The binder in this run, a nanobody (VHH), covers a mostly helical surface of a BON domain-containing protein from Chitinophagaceae. Charged and hydrophobic side chains lie close together there, bordered by a loop and a bit of strand. All structures and binding effects below are computed rather than measured, and they could be mistaken.

Target sequence: MSSSDFDKHSEELQEKVRLSREAFEIATQLGMKLRTRFQIADLNVAATIQQELVITGRIKSETEREEIMQFLYTEMPGWHINLNLSSVQE

Starting nanobody: QVQLQESGGGLVQAGGSLRLSCAAAGRPLSSYNVGWFRQAPGKEREFVGTMRKSNGRTYYADSVKGRFIISRDNAKNTVYLQMNSLKPEDTAVYYCAATDSLGFGPSSYDYWGQGTQVTVSS

Computed backbone of the complex, before any changes:
């Protein structure tokens, strides 16, 4: 393994770390916006470096699910949204 | 706190190119997520793309991906939008915007420029 190959691998790892930190910050900030606007129990927001969002939690009704999905499309243009919410009331 | 001014708009033929500038005063643009938006008559303001403060990564709307390029010149405190392969549907007023928060949808942005008109003729 050449010194040049090691340096390239190290730079790629550092870039992935920077991207992962940004994804975590995006998920954190989006989670705060969601908690401010909606009543979602056990909310978890995860974001990937591939622009995927995975959102889980519990809501009162399917009407609220539609409102949350519309908010996310407006707030997160260009992201693929995987919204996994269940009804608290059943 | 930060003041933004777009420039570089104008009339261009379909298939042509144009570069917009977003010059800032007051604070460094490198401290912000910087977004480009556009608004055609009778339509809502549409996300075009953003450049992230943390790592300079760019994100684009599907409608412009591969044709538009965001770049930054920190020495000039300016962000650019290079628009290539322009289409008549790209006709709009283009806005730059800045925020230190989430920075994708327009409600995330705190500071806005006045806009610059881009008209793409067929």
């Amino acid at each position: 393994m050449s010194s040049s190959d090691f340096d390239k691998h190290s730079e790629e790892l550092q870039e992935k770390v920077r991207l992962s930190r940004e994804a975590f910050e995006i998920a954190t900030q989006l989670g705060m916006k969601l908690r401010t606007r909606f009543q979602i129990a056990d909310l978890n927001v995860a974001a990937t470096i591939q622009q995927e969002l995975v959102i889980t939690g519990r809501i009162k009704s399917e009407t609220e699910r539609e409102e949350i999905m519309q908010f996310l499309y407006t707030e997160m243009p260009g992201w693929h949204i995987n919204l996994n919410l269940s009804s608290v009331q059943e | 706190q930060v003041q933004l001014q777009e420039s570089g708009g104008g009339l261009v033929q379909a298939g042509g190119s144009l570069r917009l500038s977003c010059a800032a005063a007051g604070r460094p643009l490198s401290s912000y997520n910087v977004g480009w938006f556009r608004q055609a008559p009778g339509k809502e303001r549409e996300f075009v793309g953003t450049m992230r403060k943390s790592n300079g990564r760019t994100y684009y709307a599907d409608s412009v991906k591969g044709r538009f390029i965001i770049s930054r010149d920190n020495a000039k405190n300016t962000v650019y939008l290079q628009m290539n392969s322009l289409k008549p549907e790209d006709t709009a007023v283009y806005y730059c915007a800045a925020t230190d928060s989430l920075g994708f949808g327009p409600s995330s942005y705190d500071y806005w420029g006045q806009g610059t008109q881009v008209t793409v003729s067929s």

Residues are numbered sequentially along each chain, not by an antibody numbering scheme. At the start, the nanobody's CDR2 loop gathers around the target's Glu22, while CDR3 lies between the target's Ile26 and the stretch from Glu75 to Trp79. Framework residue Phe47 rests on the target's Pro77. Every replacement is made in the nanobody, on the best design so far.

## Design 1: position 102

Q: Leu102 in CDR3 packs against the target's Ile26, Lys33 and Met76, and its backbone hydrogen-bonds to Gln29. Would the L102F variant outcompete the starting design for the target?

A: No, it is predicted to lose. The phenylalanine touches Gln29, Leu30, Lys33, Glu75 and Met76, but gives up Ile26 and the backbone hydrogen bond. The binder's Phe104 gains a backbone bond to the target's Glu75, while Ser107 loses its bond to that residue. The larger ring probably nudges the loop into a less comfortable position. Leucine stays.

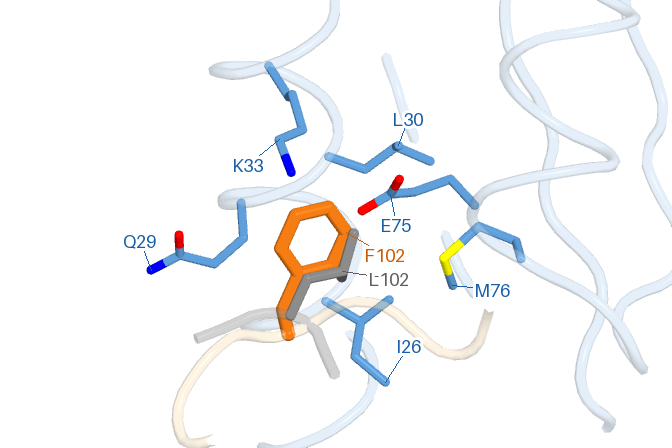
L102F beside the target's Ile26, Gln29, Lys33 and Met76, with the old side chain in gray, the new one in orange and target residues in blue. The close-ups each come from a single predicted structure, whose polar contacts are dashed; the text follows the consensus of the predictions, so the two can differ.

## Design 2: position 55

Q: Asn55 in CDR2 hydrogen-bonds to the target's Glu22. What's the binding outcome of N55Y?

A: A predicted improvement. Tyrosine packs against both Arg18 and Glu22, although Glu22 loses its hydrogen bonds to binder positions 54 and 55 and its salt bridge with Arg52. Long charged side chains have greasy stems, and covering these may be worth more than polar bonds that must compete with water. N55Y is carried forward.

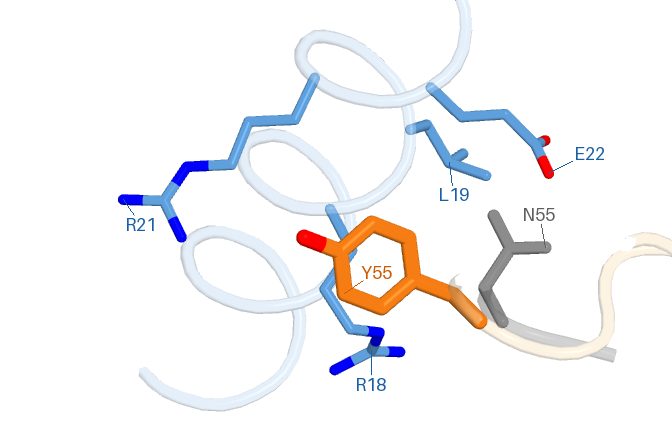
N55Y with the target's Arg18, Leu19, Arg21 and Glu22.

## Design 3: positions 55 and 105

Q: Tyr55 lies against the target's Arg18 and Glu22, and Gly105 in CDR3 makes a backbone-to-backbone hydrogen bond with Glu75. Is the effect of Y55N/G105L on affinity positive, negative or null?

A: Strongly negative, by prediction, with no reliable binding position emerging. Y55N merely restores the starting residue, which did support a complex, so suspicion falls on G105L. Where two backbones meet this closely, there may be no room for a leucine side chain. Neither replacement is kept.

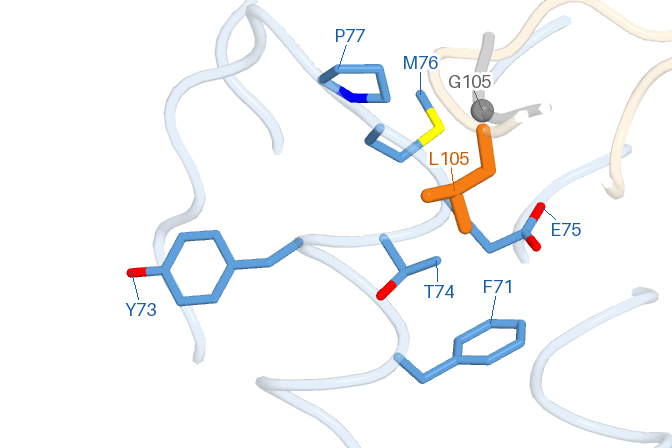
G105L laid onto the earlier design's pose, near the target's Thr74, Glu75, Met76 and Pro77.

## Design 4: position 108

Q: In the best design so far, Ser108 in CDR3 hydrogen-bonds to the target's Lys33 and Glu75. What's the verdict on S108R?

A: Unfavourable, with much weaker predicted binding and no dependable placement on the target. Serine's small hydroxyl can both donate and accept hydrogen bonds, which suits a spot between opposite charges. Arginine could in principle pair with Glu75, but it is probably too long here and would bring a positive charge close to Lys33. Serine stays.

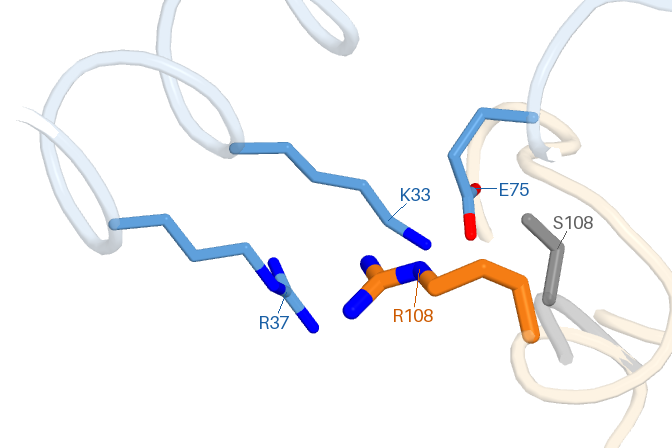
S108R laid onto the earlier design's pose, with the target's Lys33, Arg37 and Glu75.

## Design 5: positions 103 and 107

Q: In CDR3, Gly103 has no consistent contact with the target, and Ser107 hydrogen-bonds to the target's Glu75. How does G103L/S107P stack up against the best design so far on binding?

A: Ahead of it, in the model. Leu103 settles against Leu30, Lys33, Glu75 and Met76, and Pro107 rests on Thr74. The binder's Leu102 leaves Lys33 and Met76 and picks up Glu25. Its Ser101 gains a hydrogen bond to Gln29 and Phe104 a backbone bond to Glu75, while Ser108 loses its bond to Lys33.

Leucine plausibly fills a hydrophobic patch, and proline may stiffen the loop, but their contributions cannot be separated. Both are carried forward.

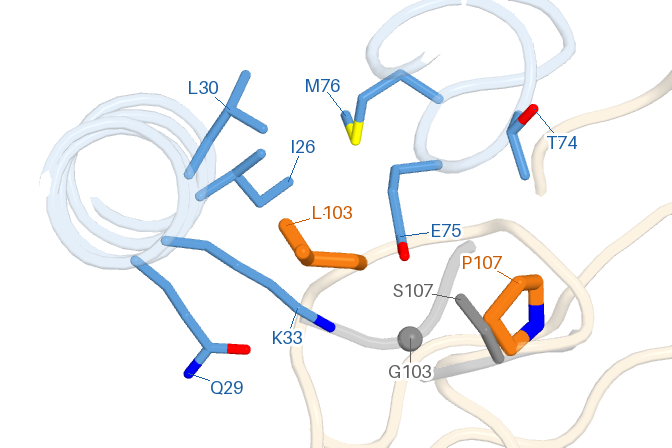
G103L/S107P with the target's Leu30, Lys33, Thr74, Glu75 and Met76.

## Design 6: position 104

Q: Phe104 in CDR3 packs against the target's Ile26, Met76, Pro77 and Trp79, and its backbone bonds to that of Glu75. Is F104G an improvement over the best design so far?

A: No, it is a large predicted step backward, and the nanobody finds no convincing place to sit. Glycine removes the whole ring from a hydrophobic cluster and makes the loop more flexible. This single replacement suggests that Phe104 is an anchor, and it is retained.

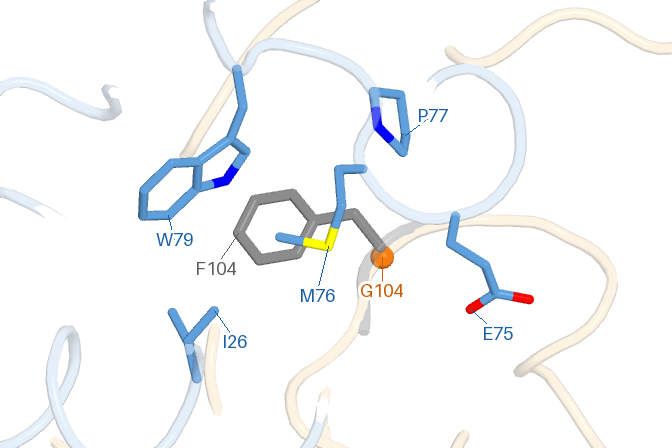
F104G with the target's Ile26, Met76, Pro77 and Trp79.

## Design 7: positions 103 and 104

Q: Leu103 touches the target's Leu30, Lys33, Glu75 and Met76, while Phe104 sits among Ile26, Met76, Pro77 and Trp79. Would L103T/F104I outcompete the best design so far?

A: No, it is expected to lose badly, and the modelled complex is too uncertain to interpret. Both new residues are smaller and branch right next to the backbone, and threonine adds a polar group. They may fill the hydrophobic surface poorly, though either could be responsible. The pair is dropped.

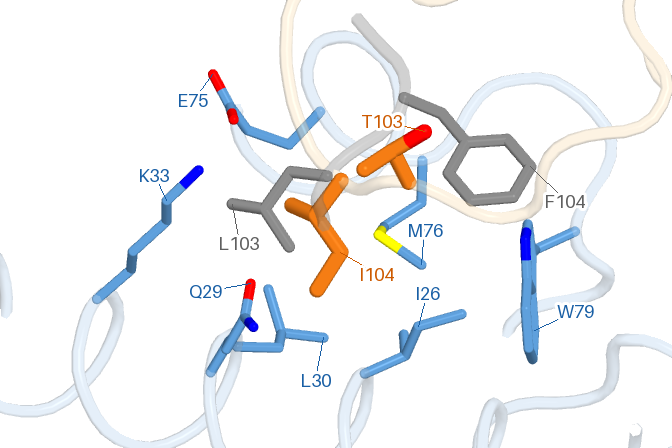
L103T/F104I with the target's Ile26, Leu30, Met76 and Trp79.

## Design 8: position 106

Q: Pro106 in CDR3 only grazes the target's Thr74. What's the binding outcome of P106D?

A: No meaningful shift is predicted. Aspartate makes the same glancing contact. The position probably faces mostly toward water, where a charge is easily accommodated. With nothing gained, proline stays.

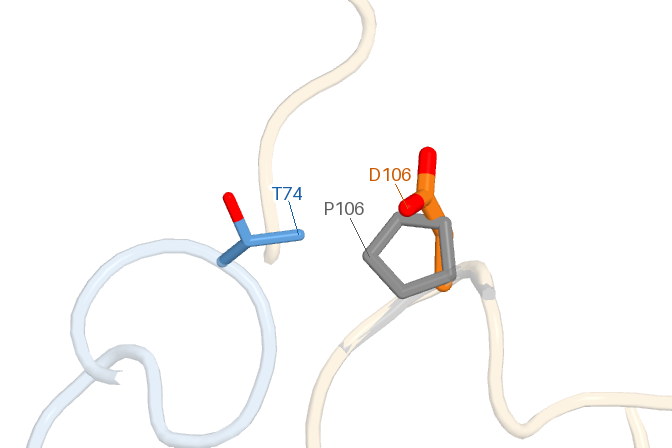
P106D beside the target's Thr74.

## Design 9: positions 55 and 59

Q: In CDR2, Tyr55 now packs on the target's Arg18, while Tyr59 hydrogen-bonds to Glu22 and lies against Gln51 and Trp79. Is the effect of Y55S/Y59F on affinity positive, negative or null?

A: Sharply negative in the prediction, which yields no trustworthy arrangement of the two proteins. Serine is likely too short to cover Arg18, and phenylalanine lacks the hydroxyl that bonded to Glu22. Either loss, or the two together, could explain the result. Both tyrosines remain.

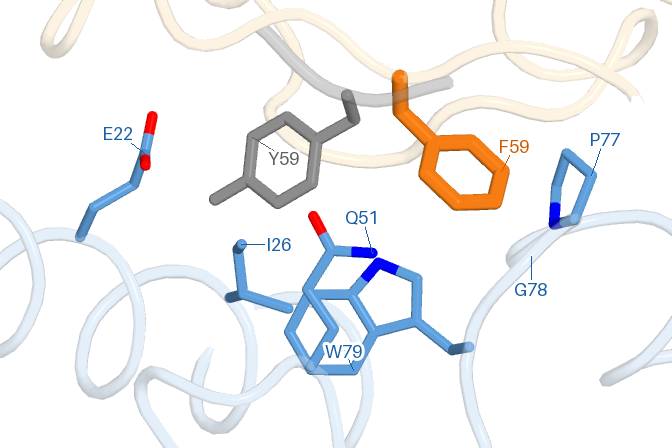
The Y59F replacement with the target's Glu22, Gln51 and Trp79.

## Design 10: position 57

Q: Arg57 in CDR2 packs on the target's Leu19 and hydrogen-bonds to the backbone of Ile49. What's the verdict on R57K?

A: Neutral, with predicted binding essentially unchanged. Lysine keeps the Leu19 contact but not the backbone bond. Elsewhere, the binder's Arg52 regains its salt bridge with Glu22 and Ser108 its bond to Lys33. Tyr59 lets go of Glu22 and Trp79, and Leu102 stops packing on Gln29. These changes may cancel, or a long side chain over Leu19 may be all that is needed. Arginine stays.

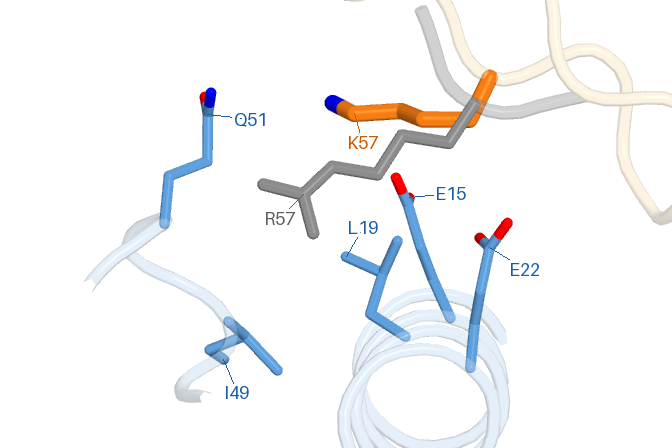
R57K with the target's Glu15, Leu19 and Ile49.

## Design 11: positions 57 and 104

Q: Arg57 meets the target's Leu19 and Ile49, and Phe104 contacts Ile26, Glu75, Met76, Pro77 and Trp79. How does R57K/F104A stack up against the best design so far?

A: Far behind it in predicted binding, without a well-defined complex. Since R57K alone made little difference, F104A is the likely cause. Alanine is less flexible than glycine yet fares similarly, which points to the missing ring rather than just a looser loop. Neither replacement is adopted.

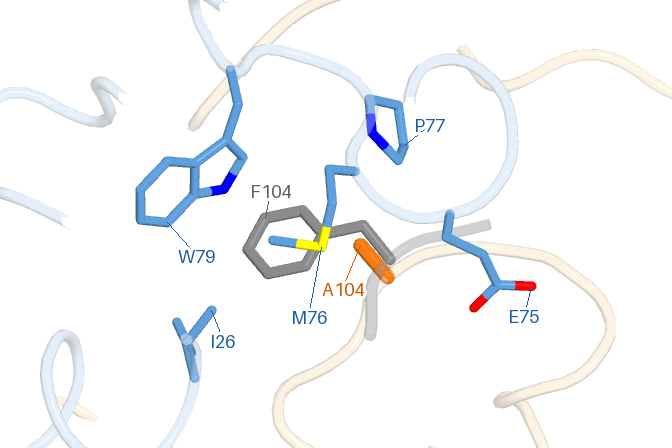
The F104A replacement with the target's Ile26, Met76, Pro77 and Trp79.

## Design 12: positions 104 and 108

Q: Phe104 packs on the target's Ile26, Met76, Pro77 and Trp79, and Ser108 hydrogen-bonds to Glu75. Is F104L/S108G an improvement over the best design so far?

A: No, the model puts it a long way back and cannot place it with any certainty. Leucine is hydrophobic but lacks a broad, flat face, and glycine removes the serine hydroxyl. Because both change at once, this does not show whether leucine alone could stand in for Phe104. Both are discarded.

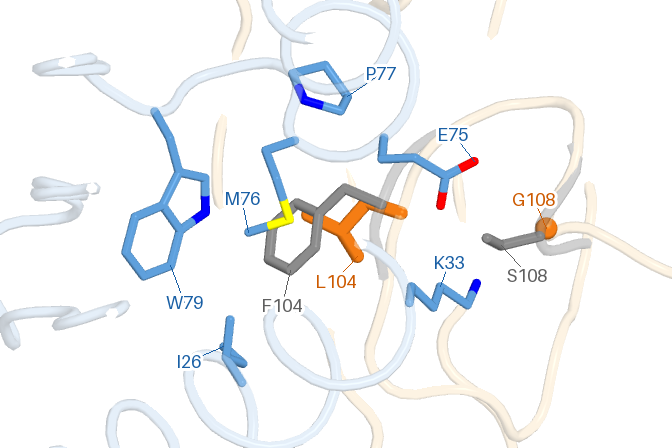
F104L/S108G with the target's Ile26, Lys33, Glu75, Met76 and Trp79.

## Design 13: position 102

Q: Leu102 now lies against the target's Glu25, Ile26 and Gln29, with a backbone hydrogen bond to Gln29. Would L102P outcompete the best design so far?

A: Yes, it is predicted to. Proline touches the same residues, though the hydrogen bond is gone. The binder's Leu103 adds a contact with Ile26, and Arg52 forms a salt bridge with Glu22. Arg57 trades its Ile49 bond for a salt bridge with Glu15, while Tyr59 releases Glu22 and Trp79.

Proline restricts the backbone, so it may hold CDR3 in a shape that presents Leu103 and Phe104 well. L102P is carried forward.

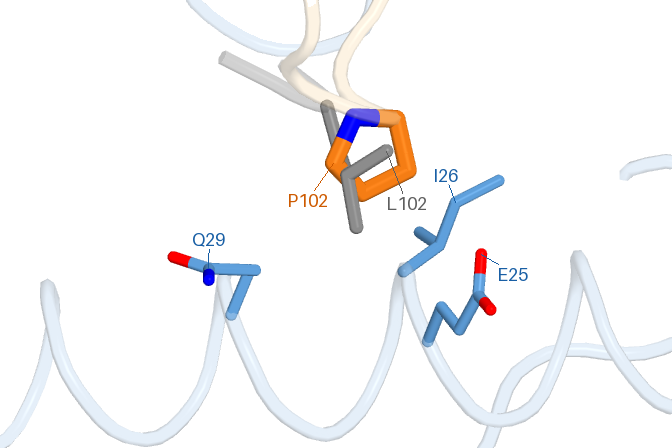
L102P with the target's Glu25, Ile26 and Gln29.

## Design 14: position 102

Q: Pro102 rests on the target's Glu25, Ile26 and Gln29. What's the binding outcome of P102V?

A: A predicted reduction. Valine touches the same residues, and the only other change is that the binder's Arg52 stops packing on Glu22, so the contacts explain little. With both leucine and valine trailing proline, backbone shape seems to matter more here than hydrophobic bulk. Proline stays.

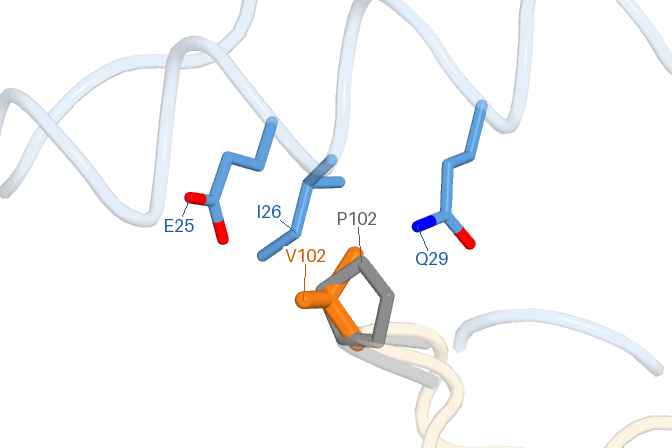
P102V with the target's Glu25, Ile26 and Gln29.

## Design 15: position 57

Q: Arg57 forms a salt bridge with the target's Glu15 and packs on Leu19. Is the effect of R57M on affinity positive, negative or null?

A: Null, as modelled. Methionine cannot make the salt bridge, but it lies against Arg18, Leu19 and Glu22. Arginine, lysine and methionine all reach Leu19, suggesting that a long, flexible chain counts for more than charge. Arginine is kept.

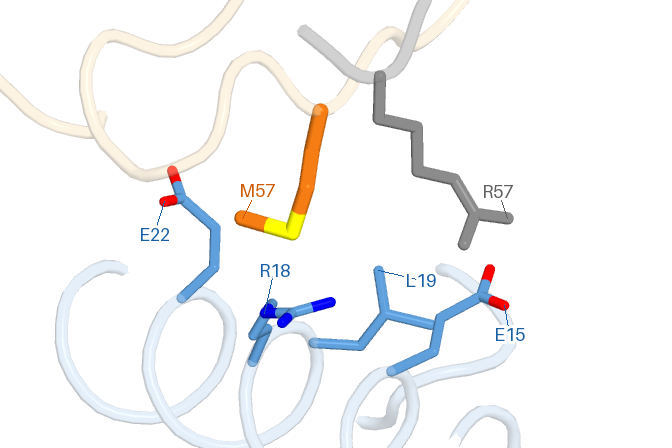
R57M with the target's Glu15, Arg18, Leu19 and Glu22.

## Design 16: position 55

Q: Tyr55 packs on the target's Arg18 and now hydrogen-bonds to Glu22. What's the verdict on Y55Q?

A: Neutral, with about the same expected binding. Glutamine loses the Glu22 bond but still touches Arg18, which the shorter starting asparagine did not. Reach may therefore matter more than an aromatic ring. Tyrosine stays.

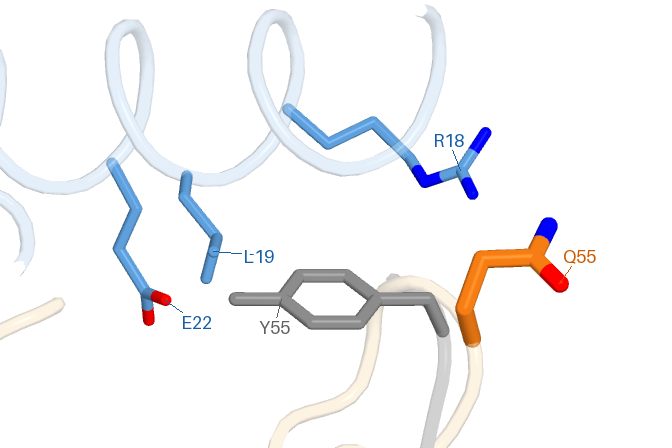
Y55Q with the target's Arg18, Leu19 and Glu22.

## What this target wants

The best design overall is design 13, which carries N55Y/L102P/G103L/S107P. It is predicted to bind far better than the starting nanobody, and its interface is modelled with confidence.

Final nanobody: QVQLQESGGGLVQAGGSLRLSCAAAGRPLSSYNVGWFRQAPGKEREFVGTMRKSYGRTYYADSVKGRFIISRDNAKNTVYLQMNSLKPEDTAVYYCAATDSPLFGPPSYDYWGQGTQVTVSS

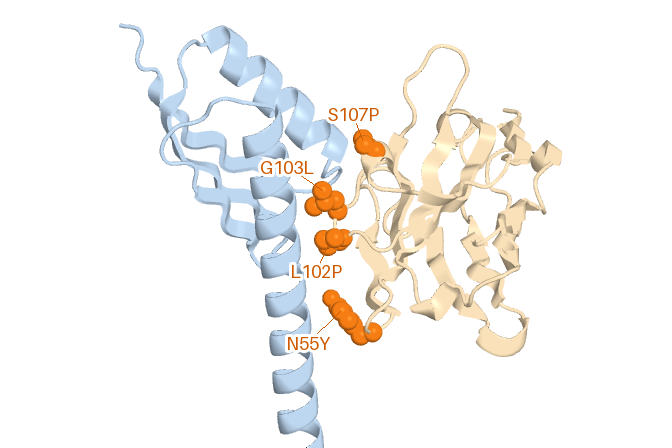
The whole final complex, with the target in pale blue, the binder in pale orange and side chains that differ from the start as orange spheres.

The predictions favor a firm, hydrophobic CDR3 tip. Phe104 appears central, packing on the target's Met76, Pro77 and Trp79, and every design that replaces it fares far worse, although only glycine is tried alone. Beside it, they favor proline at 102, against the target's Glu25, Ile26 and Gln29. Leu103, covering Ile26, Leu30 and Met76, and Pro107, on Thr74 and Glu75, are supported as a pair.

Near the target's Glu75, small residues are preferred: Gly105 for a close backbone hydrogen bond, and Ser108 to bridge Lys33 and Glu75. Binder position 106 accepts either proline or aspartate.

CDR2 allows more choice. The predictions favor a side chain at 55 that reaches the target's Arg18, such as tyrosine or glutamine, and accept a long one at 57 over Leu19, charged or not. The binder's Arg52 pairs with Glu22 and Phe47 rests on Pro77, but neither is tested. Tyr59, on Gln51, is changed only as part of a pair.

The predictions argue against shrinking Phe104, putting leucine at 105 or arginine at 108, swapping Pro102 for an ordinary hydrophobic residue, and combining Y55S with Y59F.